Reading an antibody interface on RatA, one variant at a time

The starting design is an antibody Fv, a VH and VL pair, placed against the RatA protein. Structure and binding effect alike are computed here, not measured, so every outcome below is a prediction. Residues are numbered sequentially along each chain.

Target, RatA: MPTHAEQRVLPYEPQKLFDLVADVGRYPEFLPWCIAARVRRRESDGRRIVADLVIGFKMIRERFTSRVDLYPDTGEIHVEYVEGPFKYLNNTWQFIEHPEGCLIDFYVDFEFRSRFLQKMIQPLFNEAVRRMVAAFEARARELYG

Starting design, VH then VL: VH: QVQLVQSGAEVKKPGSSVKVSCKASGGSLTKLPVSWVRQAPGQGLEWMGWIASMLGLTNYAQKFQGRVIITADESSNTAYMELNSLKSEDTAVYYCAKDLYIDIDPSDIDEVEYSEIWGQGTMVTVSS VL: DIVLTQTPLSLPVSLGDQASISCRSSQSLVHDDGNTFLHWYLQKPGQSPKLLIYKVSNRASGVPDRFSGSGSGTDFTLKISRVEAEDLGVYFCSQSLLLFTETFGAGTKLELK

This is the structural model for those sequences.
Amino acid sequence: MPTHAEQRVLPYEPQKLFDLVADVGRYPEFLPWCIAARVRRRESDGRRIVADLVIGFKMIRERFTSRVDLYPDTGEIHVEYVEGPFKYLNNTWQFIEHPEGCLIDFYVDFEFRSRFLQKMIQPLFNEAVRRMVAAFEARARELYG
Amino acid sequence: QVQLVQSGAEVKKPGSSVKVSCKASGGSLTKLPVSWVRQAPGQGLEWMGWIASMLGLTNYAQKFQGRVIITADESSNTAYMELNSLKSEDTAVYYCAKDLYIDIDPSDIDEVEYSEIWGQGTMVTVSS
Amino acid sequence: DIVLTQTPLSLPVSLGDQASISCRSSQSLVHDDGNTFLHWYLQKPGQSPKLLIYKVSNRASGVPDRFSGSGSGTDFTLKISRVEAEDLGVYFCSQSLLLFTETFGAGTKLELK
Repeated sequence: MPTHAEQRVLPYEPQKLFDLVADVGRYPEFLPWCIAARVRRRESDGRRIVADLVIGFKMIRERFTSRVDLYPDTGEIHVEYVEGPFKYLNNTWQFIEHPEGCLIDFYVDFEFRSRFLQKMIQPLFNEAVRRMVAAFEARARELYG
Repeated sequence: QVQLVQSGAEVKKPGSSVKVSCKASGGSLTKLPVSWVRQAPGQGLEWMGWIASMLGLTNYAQKFQGRVIITADESSNTAYMELNSLKSEDTAVYYCAKDLYIDIDPSDIDEVEYSEIWGQGTMVTVSS
Repeated sequence: DIVLTQTPLSLPVSLGDQASISCRSSQSLVHDDGNTFLHWYLQKPGQSPKLLIYKVSNRASGVPDRFSGSGSGTDFTLKISRVEAEDLGVYFCSQSLLLFTETFGAGTKLELK
């Protein structure tokens, strides 16, 4: 129900940003509310990651499982929901060559099963997602200069 | 390990304002929420509000709405609580507290525990 | 507003005793998601409060297993199986049901006889 689509140009090669986002196991190092992450397995010759994430706020924590499909030839990452507190979750990233580095095309769409959680996040959704994207930018700067 | 160090004791006159700081060392202050709690002499604990600055969220106790401003500065790794229009009833020790999640077993994603870390407290005395 | 009433206000003990402290809420602390937002803190003399138990029965990291919490709905209990000297101080229950807006009980002082 709430959706967020955003484009940014960052001064890094598309492959570097692709690898940063694909490295789900390191998300707890820099993402707000992400407490733990574990790559459970890789499938399809490493082109699909099944990952568990623990997200938390105050003393509330939720574990969810996602399937991450990697398309390195086109610079795309597609994230689909497997199990957890969501009714649905879809997230896509695309990393496109740009004269100034890389154009990132980001999309997310989700809804919680709990009406209470959904009502709580909905007025703040765009700002929360924008801040999450900013955390990836800050991480890129930390790693790549 | 994370530690929270608060600014020193203050003596204020009624009608003035106070701004108490809470600086984190050994980890990021702003990744998880920071709360402010006060304790008047000989009294119990009173929650004032929390901030989750990386999510752009604040929440204040109704009693302090309009008088309290809670902020955080990522670059200095410091949170602040400002209380305006001070009264003698605001004389208290003011605490900051930060949420923590601790990964007990990195190989088992379900072994994550919750805790809190508290600052040492800041005495604010409001007297004429 | 949600009011928490602690009993007793003072609990004299000998070291090695079992201790039991009650907290009653003016309304149910059960959230629609099934969580119950009742917590316990210890404040030792001259120190900051320390979280002991969150969501009724979960020990915070580093809290010894002699501390246990129980209860449901509106009635909650903190138990200490064998009181040690470092357990002396004031115990507070708290709740954070509505968007983590927090209120505290008045406290129970655990002290030597």

The modelled Fv sits over the target's strands and neighbouring helices. Target residues Phe57 and Lys58 lie near the center, touched by VH Pro33 and VL Phe100, while VH Trp50, Ala52, Leu55 and Leu57 also pack on Phe57. VH Asp99 forms a salt bridge with target Lys58, and VH Asp110 forms one with target Arg63. VH Ile109 lies among target residues Ala36 to Arg38 and Asp52 to Val54. On the light-chain side, Phe37, His39, Tyr54 and Lys55 gather around target Met59. This design is the first baseline; a variant replaces it only if its predicted binding is better.

What does L55Q/F100M do, changing VH Leu55 in CDR-H2 to glutamine and VL Phe100 in CDR-L3 to methionine? Predicted affinity decreases sharply, and the baseline stays. Leu55 packs on target Phe57, and Phe100 covers Phe57, Lys58 and Ile60. The variant's placement is too uncertain for its new contacts to be read. Putting a polar side chain against Phe57 is a plausible cost, but the two mutations are not separated.

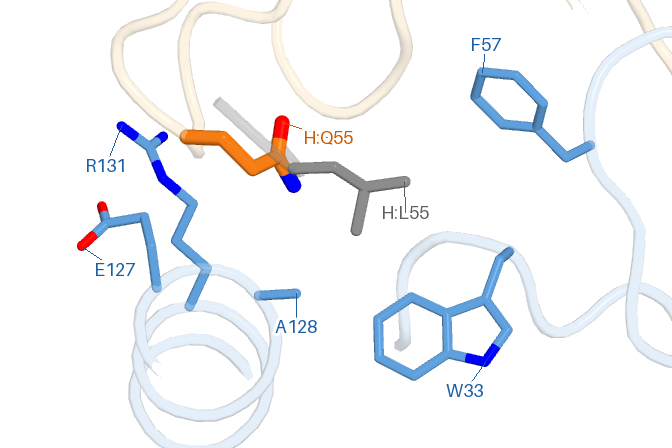
VH L55Q, with the variant laid onto the earlier design's pose: old side chain gray, new one orange, and target residues Trp33, Phe57, Glu127, Ala128 and Arg131 blue. Dashes in these pictures mark polar contacts in a single prediction; the text counts only contacts that most of the models share.

How does the design respond to H31A/L99Y, which trims VL His31 in CDR-L1 to alanine and turns VL Leu99 in CDR-L3 into tyrosine? Predicted binding is improved, so this variant becomes the baseline. Ala31 still packs on target Phe116, and Tyr99 still packs on target Met120. Elsewhere, VH Leu55 gains contacts with target Glu127 and Ala128, plus a hydrogen bond from its backbone to Arg131. The larger aromatic ring of Tyr99 may suit Met120, though neither mutation can be credited alone.

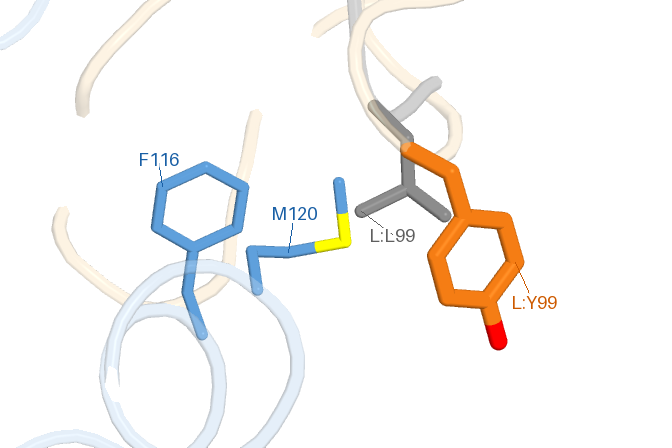
VL L99Y beside target residues Phe116 and Met120.

Can smaller side chains serve in Y114L/F100N, with leucine at VH Tyr114 in CDR-H3 and asparagine at VL Phe100? Predicted binding is weaker, and the baseline is kept. Tyr114 packs on target Lys58 and Met59; Leu114 keeps only Met59. Phe100 now touches Phe57, Lys58, Ile60, Met120 and Ile121, whereas Asn100 holds no lasting contact with the target. The likeliest reason is that small, polar asparagine cannot replace a broad aromatic surface, although the leucine may contribute.

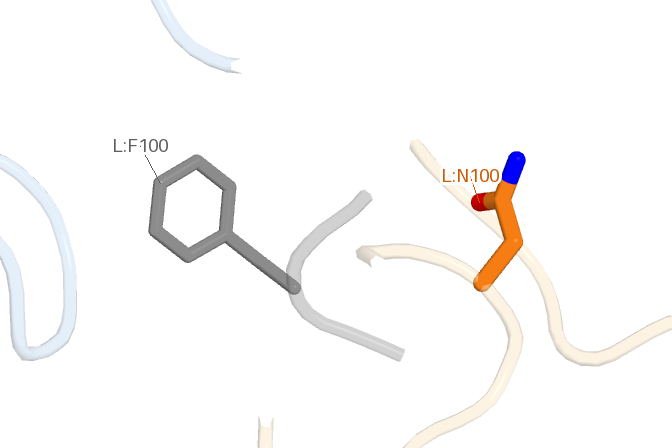
VL F100N, with the old binder laid onto the new pose; no target residue is close enough to be drawn.

Next comes Y101I/Y114K, two mutations in CDR-H3: what follows when VH Tyr101 becomes isoleucine and VH Tyr114 becomes lysine? The result is reduced predicted binding, and the baseline does not change. Tyr101 packs on target Ile35 and Arg61 and hydrogen-bonds to the backbone of Lys58 and Ile60; Ile101 keeps only the Ile35 contact. Lys114 retains Met59 but lies near Arg61, another positive charge. Lost hydrogen bonding and charge repulsion could both matter, and the pair does not show which weighs more.

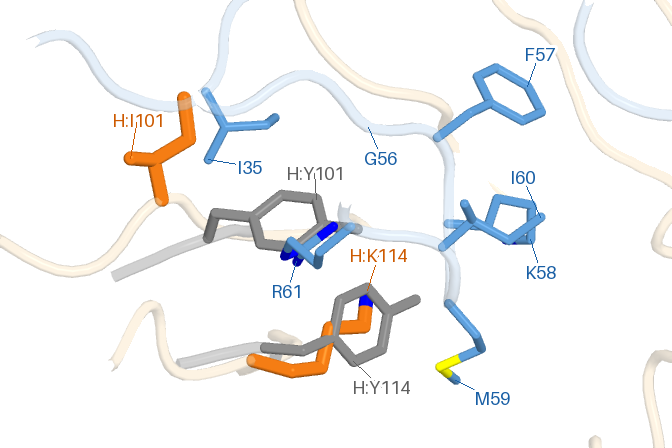
VH Y101I and Y114K among target residues Ile35, Gly56, Phe57, Lys58, Met59, Ile60 and Arg61.

What if W50V/D33F replaces VH Trp50 in CDR-H2 with valine and VL Asp33 in CDR-L1 with phenylalanine? Predicted affinity decreases by a large margin, leaving the baseline in place. Trp50 packs on target Phe57, but Val50 makes no lasting contact. Asp33 sits near the like-charged Glu62 and packs on Phe116; Phe33 packs on Arg113 and Ser114 instead. Valine is probably too small to fill tryptophan's place, though the light-chain mutation may share the blame.

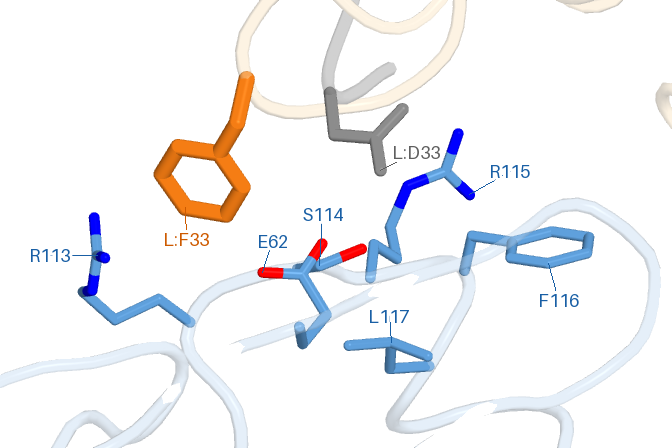
VL D33F near target residues Glu62, Arg113, Ser114, Arg115, Phe116 and Leu117.

Does shape or polarity matter in L55I/D33Y, where VH Leu55 becomes isoleucine and VL Asp33 becomes tyrosine? Predicted binding is essentially unchanged, so the baseline remains. Ile55 gives up target Phe57 and the backbone hydrogen bond to Arg131, but gains Trp33 and Leu124 while keeping Glu127 and Ala128. Tyr33 hydrogen-bonds to Glu62, which Asp33 faces with a like charge. These exchanges may roughly balance, with isoleucine preserving the greasy character of position 55.

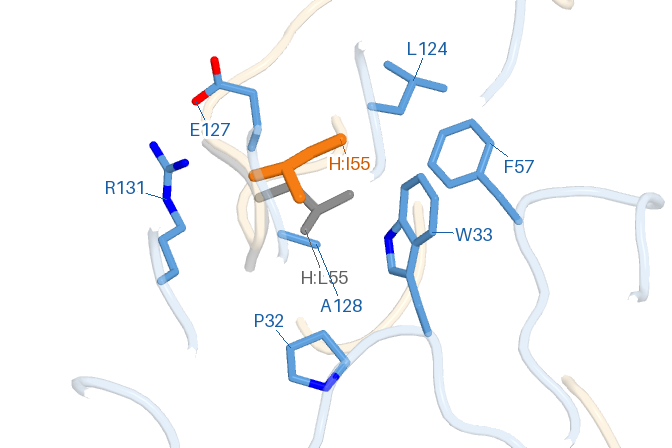
VH L55I with target residues Pro32, Trp33, Phe57, Leu124, Glu127, Ala128 and Arg131.

Consider P33K/Y101S, which puts lysine at VH Pro33 in CDR-H1 and serine at VH Tyr101: how does it fare? Predicted binding is far weaker, and the baseline holds. Pro33 packs on target Phe57 and Lys58, while Tyr101 supplies the packing and hydrogen bonds already described. No reliable placement emerges for the variant, so its replacement contacts remain unknown. A lysine so near target Lys58 would be expected to meet like charge, and serine is much smaller than tyrosine; either could contribute.

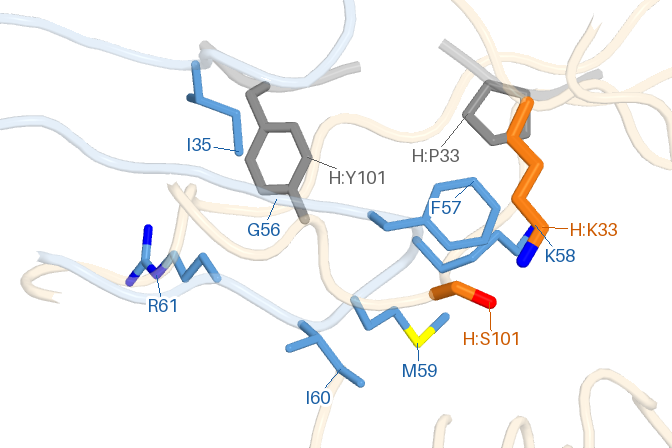
VH P33K and Y101S, with the variant laid onto the earlier design's pose, near target residues Ile35, Gly56, Phe57, Lys58, Met59, Ile60 and Arg61.

What does CDR-H2 make of W50I/M54D, with isoleucine at VH Trp50 and aspartate at VH Met54? Predicted affinity decreases greatly, and the baseline stands. Trp50 packs on target Phe57 and Met54 on target Pro32. Again the modelled arrangement is too unsure to show what the new residues touch. Aspartate brings charge to a spot where methionine offers a nonpolar surface, a reasonable suspect, but the loss of tryptophan is tested at the same time.

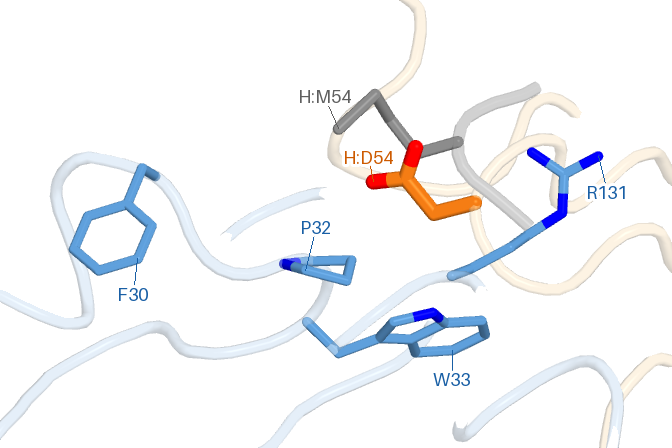
VH M54D near target residues Phe30, Pro32, Trp33 and Arg131.

Can a hydroxyl be removed from one ring and added to another, as in Y114F/F37Y, which changes VH Tyr114 to phenylalanine and VL Phe37 in CDR-L1 to tyrosine? Predicted binding stays about the same, and the baseline is retained. Phe114 still packs on target Lys58 and Met59, and Tyr37 still packs on Ile60 and Phe116. Both positions appear to rely mainly on the aromatic ring, which each mutation preserves.

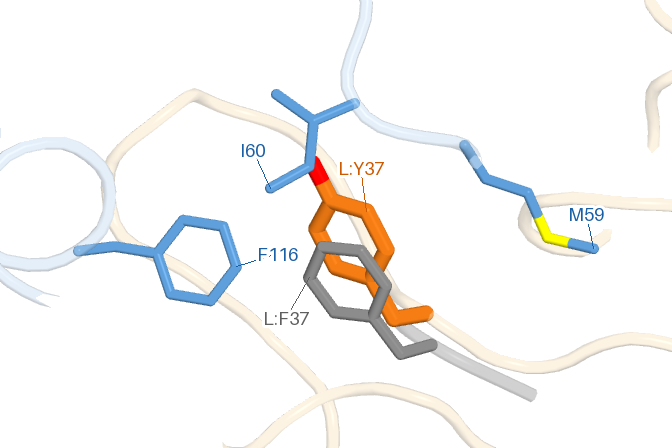
VL F37Y beside target residues Met59, Ile60 and Phe116.

What comes of D103L/L97F, with leucine at VH Asp103 in CDR-H3 and phenylalanine at VL Leu97 in CDR-L3? Predicted binding is stronger, and this variant becomes the new baseline. Yet Asp103 has no lasting target contact, and Leu103 only grazes Ala36. Leu97 lies at the fringe of Phe116 and Met120; Phe97 merely skims Met120. VH Val112 gains packing on Arg61, while VH Asp99 loses its packing on Lys58. These small shifts do not explain the gain.

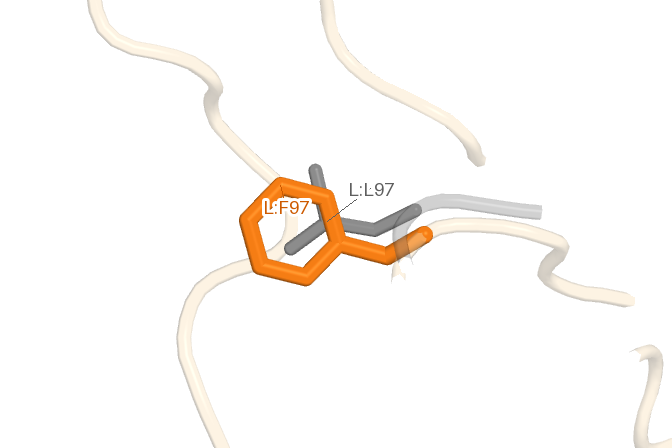
VL L97F; no target residue is close enough to be drawn.

How do a smaller residue and a larger one combine in L32G/M54F, where VH Leu32 in CDR-H1 becomes glycine and VH Met54 becomes phenylalanine? Predicted affinity increases, and the variant is carried forward as the baseline. Leu32 only brushes target Pro32, a touch that Gly32 gives up. Phe54 keeps Met54's packing on Pro32 and Phe57, and VH Trp50 now also packs on Lys58. An aromatic ring may suit the Pro32 and Phe57 surface better, but the paired glycine leaves this unproven.

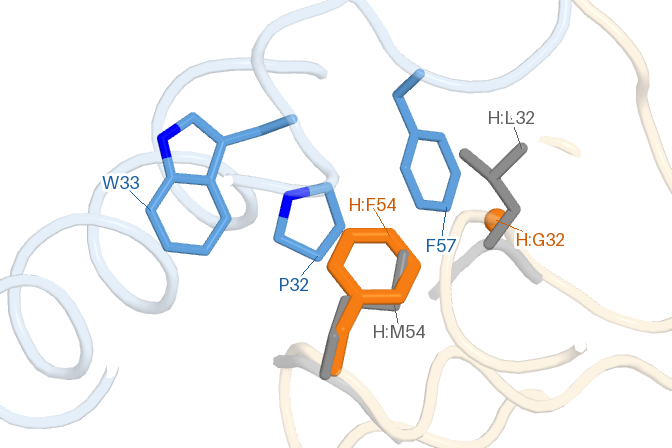
VH L32G and M54F near target residues Pro32, Trp33 and Phe57.

What does a change of charge do in T30E/D32N, with glutamate at VH Thr30 in CDR-H1 and asparagine at VL Asp32 in CDR-L1? Predicted binding is much weaker, so the baseline is not replaced. Asp32 forms a salt bridge with target Arg115 and hydrogen-bonds to the backbone of Arg115 and Phe116; Asn32 keeps no steady contact. Residue 30 lies at the edge of Pro32 before and after. Neutral asparagine cannot form that salt bridge, which probably accounts for part of the loss.

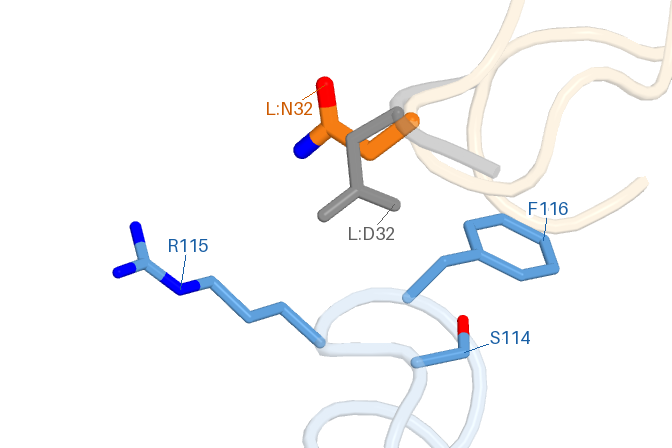
VL D32N near target residues Ser114, Arg115 and Phe116.

Is a fully greasy side chain needed in I109T/S96W, which places threonine at VH Ile109 in CDR-H3 and tryptophan at VL Ser96 in CDR-L3? Predicted binding is unchanged within the resolution of the comparison, and the baseline stays. Thr109 keeps most of Ile109's neighbors, including Ala36, Arg38, Asp52 and Val54, but loses Leu53. Trp96 packs on Met59, while VL Lys55 loses its contacts there. Threonine's similar size may help it fit, though a gain from tryptophan could be hiding a cost.

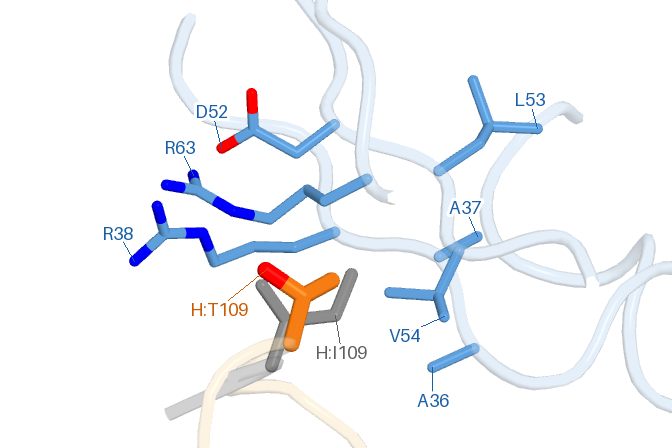
VH I109T among target residues Ala36, Ala37, Arg38, Asp52, Leu53, Val54 and Arg63.

Finally, what does Y114F/D33R do, with phenylalanine at VH Tyr114 and arginine at VL Asp33? Predicted binding is reduced, and the baseline survives. Phe114 again keeps Tyr114's contacts with target Lys58 and Met59. Arg33 swaps a like-charge approach to Glu62 for a salt bridge, but VL Asp32 loses packing on Arg115 and VL Tyr54 loses its hydrogen bond to Arg61. The new salt bridge apparently does not repay the whole change, and the contacts do not settle why.

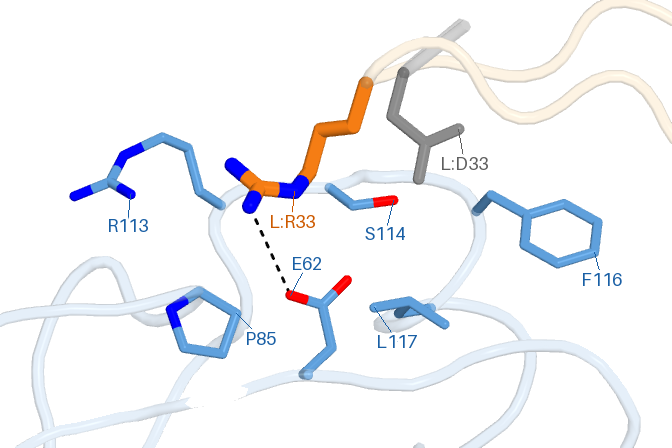
VL D33R near target residues Glu62, Pro85, Arg113, Ser114, Phe116 and Leu117.

The best design overall is therefore the baseline set by L32G/M54F, which also carries H31A/L99Y and D103L/L97F. Its predicted binding is far stronger than that of the starting design.

Final design, VH then VL: VH: QVQLVQSGAEVKKPGSSVKVSCKASGGSLTKGPVSWVRQAPGQGLEWMGWIASFLGLTNYAQKFQGRVIITADESSNTAYMELNSLKSEDTAVYYCAKDLYILIDPSDIDEVEYSEIWGQGTMVTVSS VL: DIVLTQTPLSLPVSLGDQASISCRSSQSLVADDGNTFLHWYLQKPGQSPKLLIYKVSNRASGVPDRFSGSGSGTDFTLKISRVEAEDLGVYFCSQSFLYFTETFGAGTKLELK

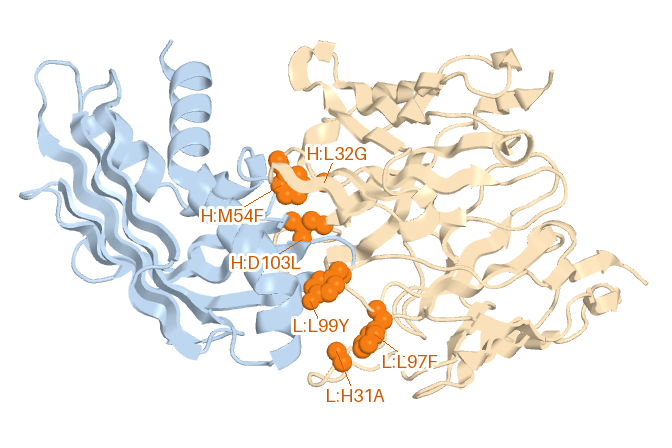
The whole final complex, with the target pale blue, the binder pale orange, and the side chains that differ from the start as orange spheres.

What does this target want from a binder? The predictions favor broad, mostly nonpolar contact around target Phe57, Lys58 and Met59. Keep tryptophan at VH 50 and a large aromatic at VL 100: every smaller replacement tried there comes with weaker predicted binding, though always alongside another mutation. At VH 55, leucine or isoleucine looks suitable and glutamine risky. At VH 54, phenylalanine is favored and aspartate is best avoided, again with partners involved. Tyrosine at VH 101 combines packing with hydrogen bonds, and both isoleucine and serine appear in weaker variants. VH 114 seems to need an aromatic ring more than its hydroxyl; leucine and lysine fare worse in their pairs.

Charge needs matching to its surroundings. Aspartate at VL 32 suits target Arg115, while a lysine at VH 33 or 114 risks repulsion from the target's own positive residues. At VL 33, easing the like charge near Glu62 brings no demonstrated gain. Threonine seems tolerable at VH 109. The improvements that include VH 103 and VL 97 are a reminder that visible contacts do not explain every prediction.